# An antibody Fv against a four helix bundle protein

The target is a four helix bundle protein from the Bacteroidota/Chlorobiota group.

Target sequence: MHKVENLKIWTKSIALTKAVYLLIASLPKDEKFGLTSQIKRSAVSIPSNIAEGAGRNSNKEFKHFLSIANGSNYELHTQLLLLIELNLIHEEKVQPIIEQCIEIQKMNYVFQQKL

Starting Fv, with heavy (HC) and light (LC) chains each numbered sequentially: VH: EVQLVESGGGLVQPGGSLRLSCAASGFSFNNALINWVRQAPGKGLEWVGEILSIDDDDTTHYAESVKGRFTISRDDSKNSLYLQMNSLKTEDTAVYYCARQDDFLDIDPDGFGALDPWGQGTTVTVSS VL: DIVMTQTPLSLSVTPGQPASISCKSSQSLRLRFSSDFLNWVLQKPGQSPQRLIYEASNRASGVPDRFSGSGSGTDFTLKISRVEAEDVGVYYCMQAFSLPTFGQGTKLEIK

Every structure and effect described here is a computed prediction, with nothing measured in the lab.

## CDR-H3 and CDR-L1

The first variant, HC F104S, replaces a CDR-H3 ring that rests on target M107 and F111. Computed binding goes down. Serine still touches target M107 and hydrogen-bonds to its backbone, but loses F111, and contacts with target E103 and Q105 disappear elsewhere. A polar side chain seems a poor match for this greasy patch.

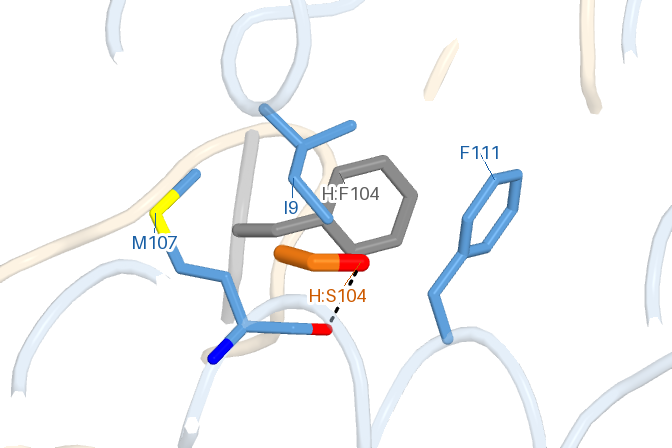
HC F104S beside target M107 and F111, with the old side chain gray, the new one orange and target residues blue. These views use one predicted model apiece and draw its polar contacts as dashes; the description keeps to bonds found in a majority of the models.

HC L105R changes a leucine that only grazes target K8. The variant ranks lower. Arginine merely brushes target N6 and K8, while HC F112 loses target V110. Placing a positive charge near a lysine is a plausible cost.

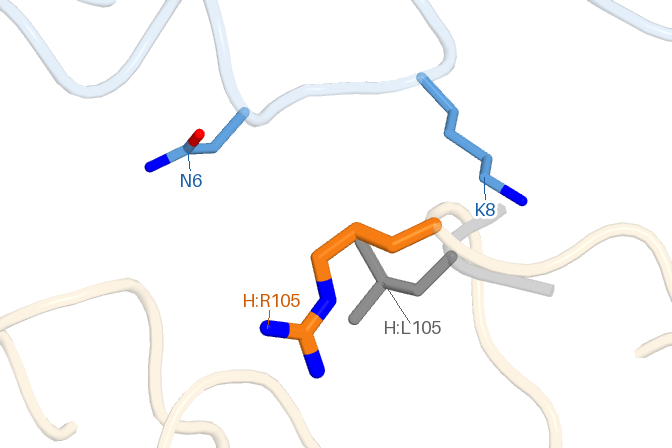
HC L105R near target N6 and K8.

Next, HC I107Y is paired with LC F33Y. The isoleucine hardly reaches target K8, while the CDR-L1 phenylalanine lies against target Y74 and H77. The pair outperforms the starting design in silico and becomes the parent. HC Y107 meets target K12 and E103, and LC Y33 adds target I102 to its existing partners. Broader packing probably helps, though neither substitution can be credited alone.

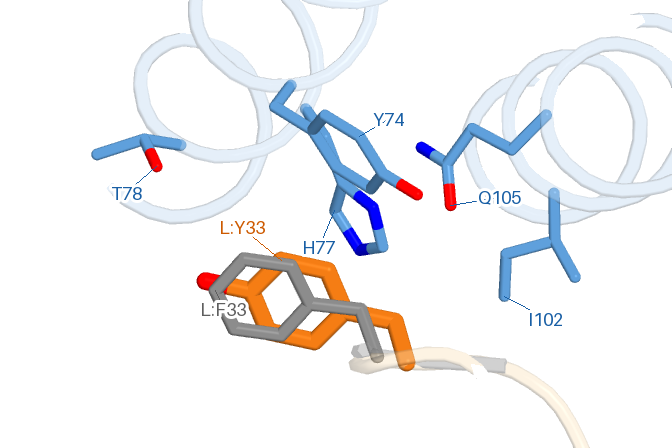
LC F33Y among target Y74, H77 and I102.

HC Y107F with LC Y33R alters both tyrosines, one on target K12 and E103, the other on target Y74, H77 and I102. Computed binding drops sharply. HC F107 keeps only target E103, and LC R33 finds no stable partner. Losing the LC ring's packing is the likelier cause, although the missing HC hydroxyl may contribute.

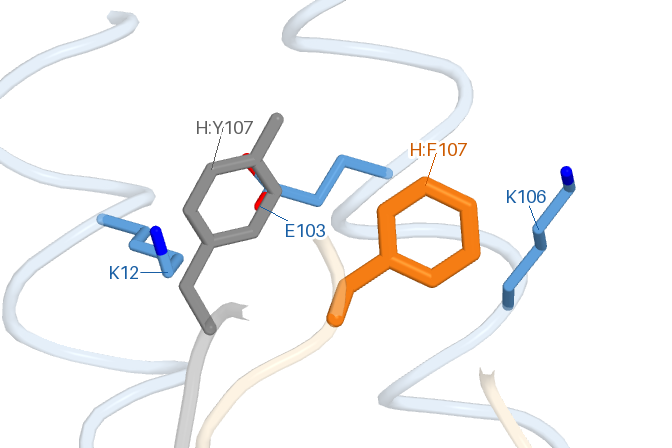
HC Y107F with target K12, E103 and K106.

## Around target F111

HC L52Y enlarges a CDR-H2 residue lying on target F111 and K114, while LC R32A trims one lying on target Y74. The calculation disfavors this combination. The tyrosine gains no new partners, and the alanine scarcely reaches target Y74 and Q105. LC Y33 picks up a hydrogen bond to target T78, apparently too little to offset lost packing, which includes HC contacts with target L7 and V110.

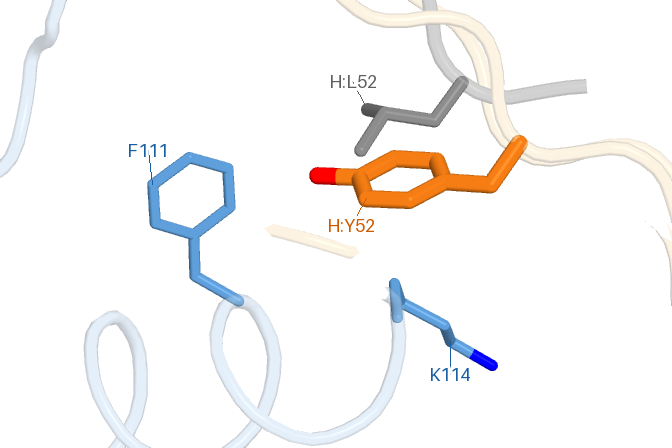
HC L52Y against target F111 and K114.

In the parent, HC F104 touches target M107, V110, F111 and K114, and HC Y107 touches target K12 and E103. Combining HC F104G and Y107P is predicted to be damaging. Glycine makes only glancing contact, and proline settles on target M107. The loop seems to rearrange, bringing HC L105 onto target F111 and HC D106 into a salt bridge with target K8, without making up for the removal of both rings.

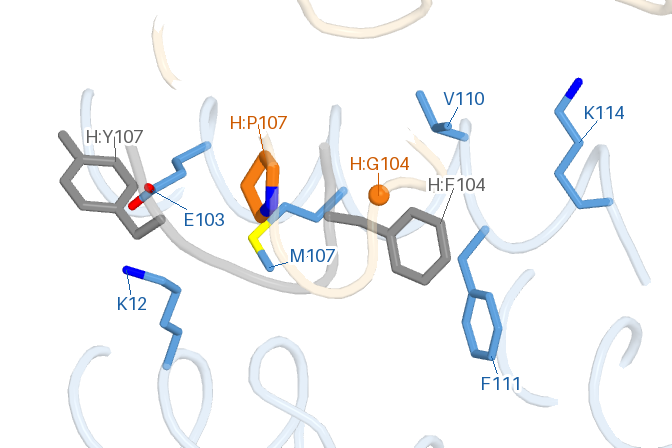
HC F104G and Y107P with target K12, E103, M107 and F111.

## The light chain at target K106 and Y109

LC S34N comes with LC F97T. The serine contacts target K106, and the CDR-L3 phenylalanine lies against target Y109, also hydrogen-bonding to it through its own backbone. This variant ranks far lower. The Fv can no longer be placed reliably on the target, so blaming the lost aromatic contact is only a guess.

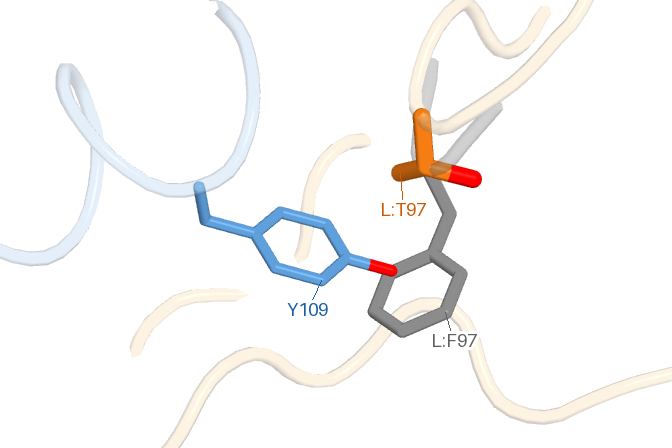
LC F97T and target Y109.

LC L31F puts a ring where leucine nestles against target K106 and Y109. It is strongly disfavored by the calculation. Phenylalanine keeps both partners and adds target Q105, but LC S34 loses target K106 and LC F97 loses its hydrogen bond to target Y109. The extra bulk probably pushes neighbouring residues out of position.

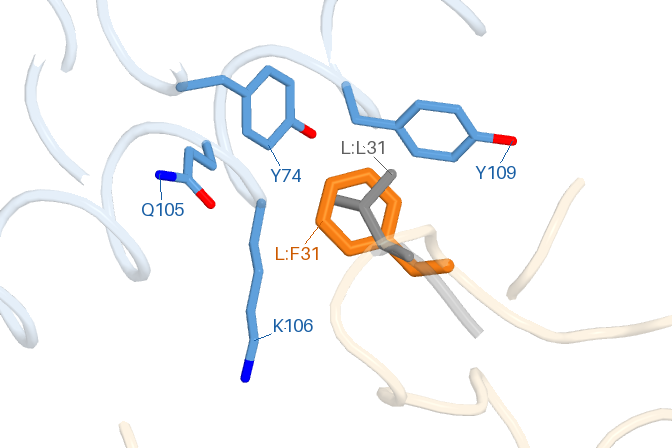
LC L31F beside target Q105, K106 and Y109.

Another variant combines LC L31Y, at the same leucine on target K106 and Y109, with HC D55G, which removes an aspartate hydrogen-bonded to target N6. Computed binding falls steeply, and no dependable model of the complex emerges. Crowding by a ring at LC 31 would fit again, but the HC substitution may share the blame.

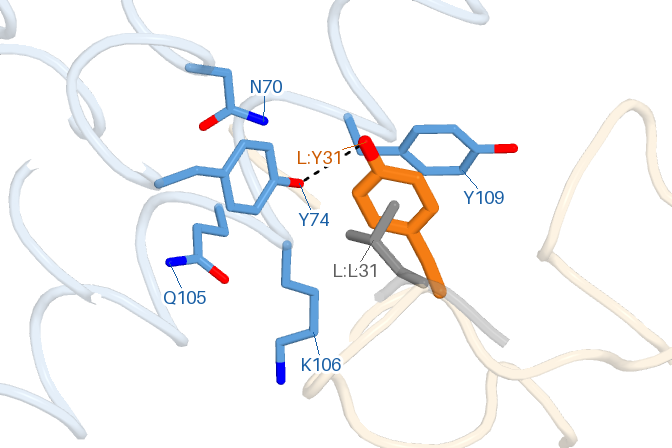
LC L31Y with target Y74, K106 and Y109.

## The heavy chain along target M107 to L115

HC D103I replaces a CDR-H3 aspartate that has no persistent contact with the target. Computed binding goes up, and this variant becomes the parent. Isoleucine sits on target V110, HC L52 and T59 reach target L115, and HC L105 meets target F111, although contacts with target N6 and L7 are lost and HC F104 leaves target V110. A hydrophobic side chain likely suits the valine better than a carboxylate, which is costly to bury.

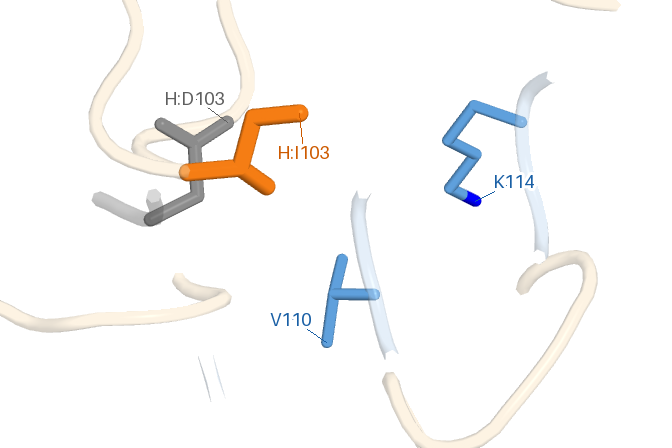
HC D103I near target V110 and K114.

HC L105 now touches target F111 and shares a main-chain hydrogen bond with target K8. HC L105F is predicted to be tolerated, with no real gain, so leucine stays. The ring lies instead on target E103, K106 and M107, while HC I103 picks up target F111. This looks like an even trade of contacts.

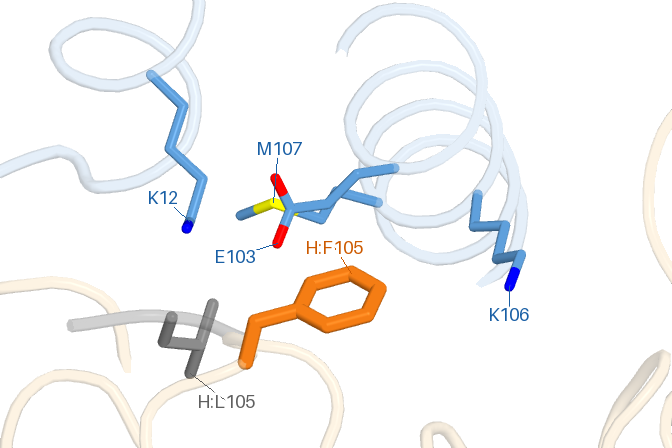
HC L105F near target E103, K106 and M107, with the parent overlaid on the new pose.

HC L52Y returns alongside HC F104H. Here the leucine contacts target F111, K114 and L115, and the phenylalanine contacts target K8, K12 and M107. The variant underperforms in silico. Tyrosine loses target L115, histidine retains only target K8, and HC L105 leaves target F111. Reduced hydrophobic packing is the likely reason, and either substitution could be responsible.

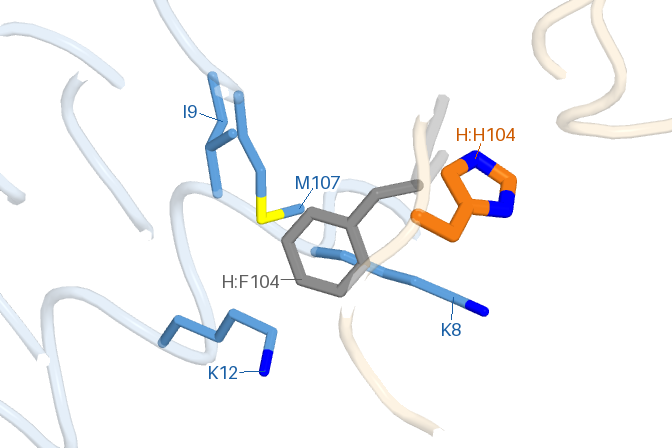
HC F104H among target K8, K12 and M107.

HC F104G strips that ring from target K8, K12 and M107, while HC G113L adds a side chain where glycine makes no lasting contact. The pair ranks higher and is carried forward. HC G104 only skims the surface, but HC L113 joins HC I103 on target V110. The ring is thus dispensable in this setting, perhaps because the loop now grips target V110 more fully, though neither substitution is tested alone.

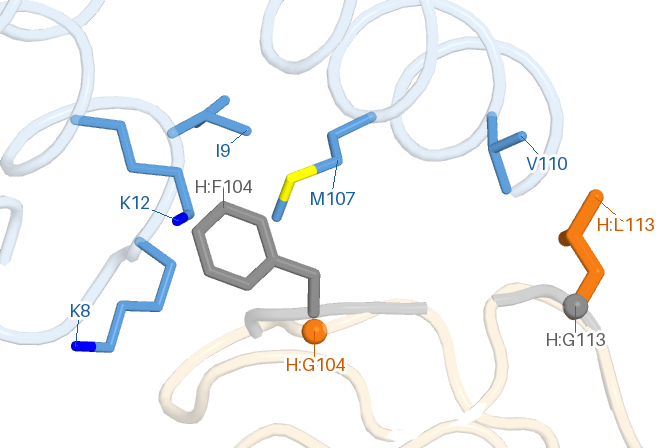
HC F104G and G113L with target K8, M107 and V110.

HC L52I and D106E alter, respectively, the leucine on target F111, K114 and L115 and an aspartate at the fringe of target N6 and K8. Computed binding is essentially unchanged, and the parent is kept. Both new residues reproduce the old contacts, as their similar chemistry would suggest.

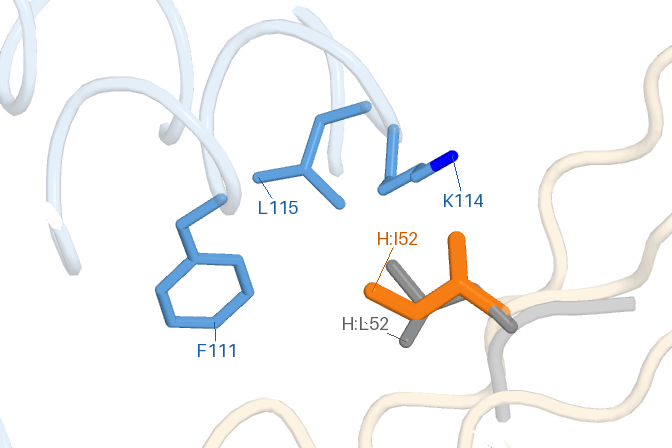
HC L52I against target F111, K114 and L115.

HC G104E introduces a charge where glycine just brushes target K8 and M107. The calculation disfavors it. Glutamate touches both but forms no salt bridge. HC L105 loses its main-chain hydrogen bond to target K8, and HC L52 comes off target F111 and L115. Accommodating a polar side chain here appears to disturb contacts beyond the loop.

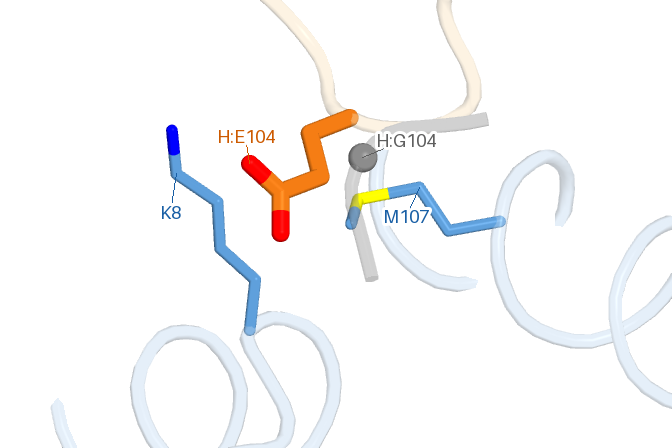
HC G104E beside target K8 and M107.

## CDR-L3

LC F97Y and P100N change the residue that lies on and hydrogen-bonds to target Y109, and a proline in marginal contact with target K114. The variant ranks about level with the parent, which is retained. Tyrosine preserves the packing without the backbone hydrogen bond, and asparagine holds no steady contact. An aromatic ring at LC 97 may be enough.

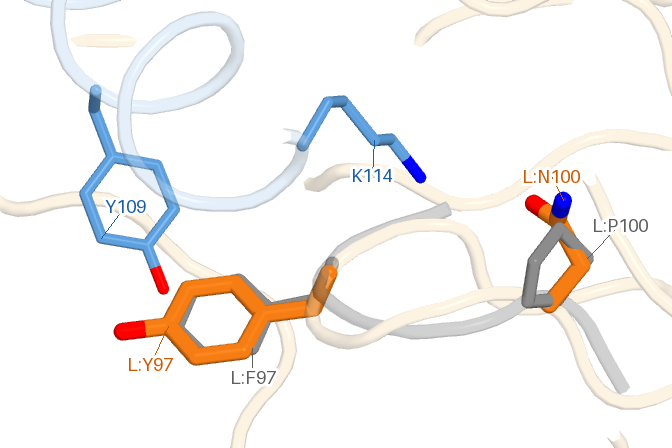
LC F97Y and P100N with target Y109 and K114.

## The interface as a whole

The best design carries HC D103I, F104G, I107Y and G113L together with LC F33Y. It ranks far above the start in computed binding, and its interface is confidently predicted.

Final Fv: VH: EVQLVESGGGLVQPGGSLRLSCAASGFSFNNALINWVRQAPGKGLEWVGEILSIDDDDTTHYAESVKGRFTISRDDSKNSLYLQMNSLKTEDTAVYYCARQDIGLDYDPDGFLALDPWGQGTTVTVSS VL: DIVMTQTPLSLSVTPGQPASISCKSSQSLRLRYSSDFLNWVLQKPGQSPQRLIYEASNRASGVPDRFSGSGSGTDFTLKISRVEAEDVGVYYCMQAFSLPTFGQGTKLEIK

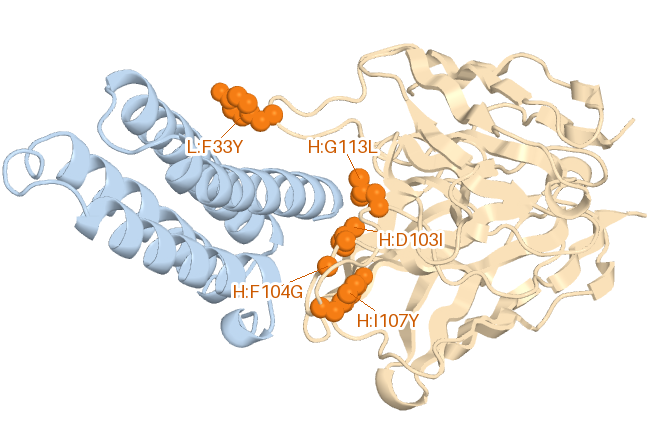
The final complex, with the target pale blue, the binder pale orange and side chains that differ from the start as orange spheres.

The predictions favor hydrophobic coverage of the target from K106 to L115. HC I103, F112 and L113 gather on target V110, with isoleucine at HC 103 the only gain traced to a single substitution. Leucine or isoleucine at HC 52 covers target F111 and L115, and HC 105 accepts leucine or phenylalanine. On the light chain, the calculation prefers leucine at LC 31 against target K106 and Y109, and appears to favor aromatic rings at LC 33, on target Y74 and H77, and LC 97, on target Y109.

Around this core, acidic side chains pair with lysines in the model: HC E50 with target K114, HC D108 with target K8 and K12, and LC E55 with target K106. No variant tests these salt bridges directly.

The predictions argue against a ring at LC 31, arginine at HC 105, and polar or charged side chains at HC 104, where glycine is favored in the company of HC I103 and L113. Tyrosine at HC 52, arginine at LC 33 and threonine at LC 97 also look unfavorable, though that evidence comes only from paired substitutions.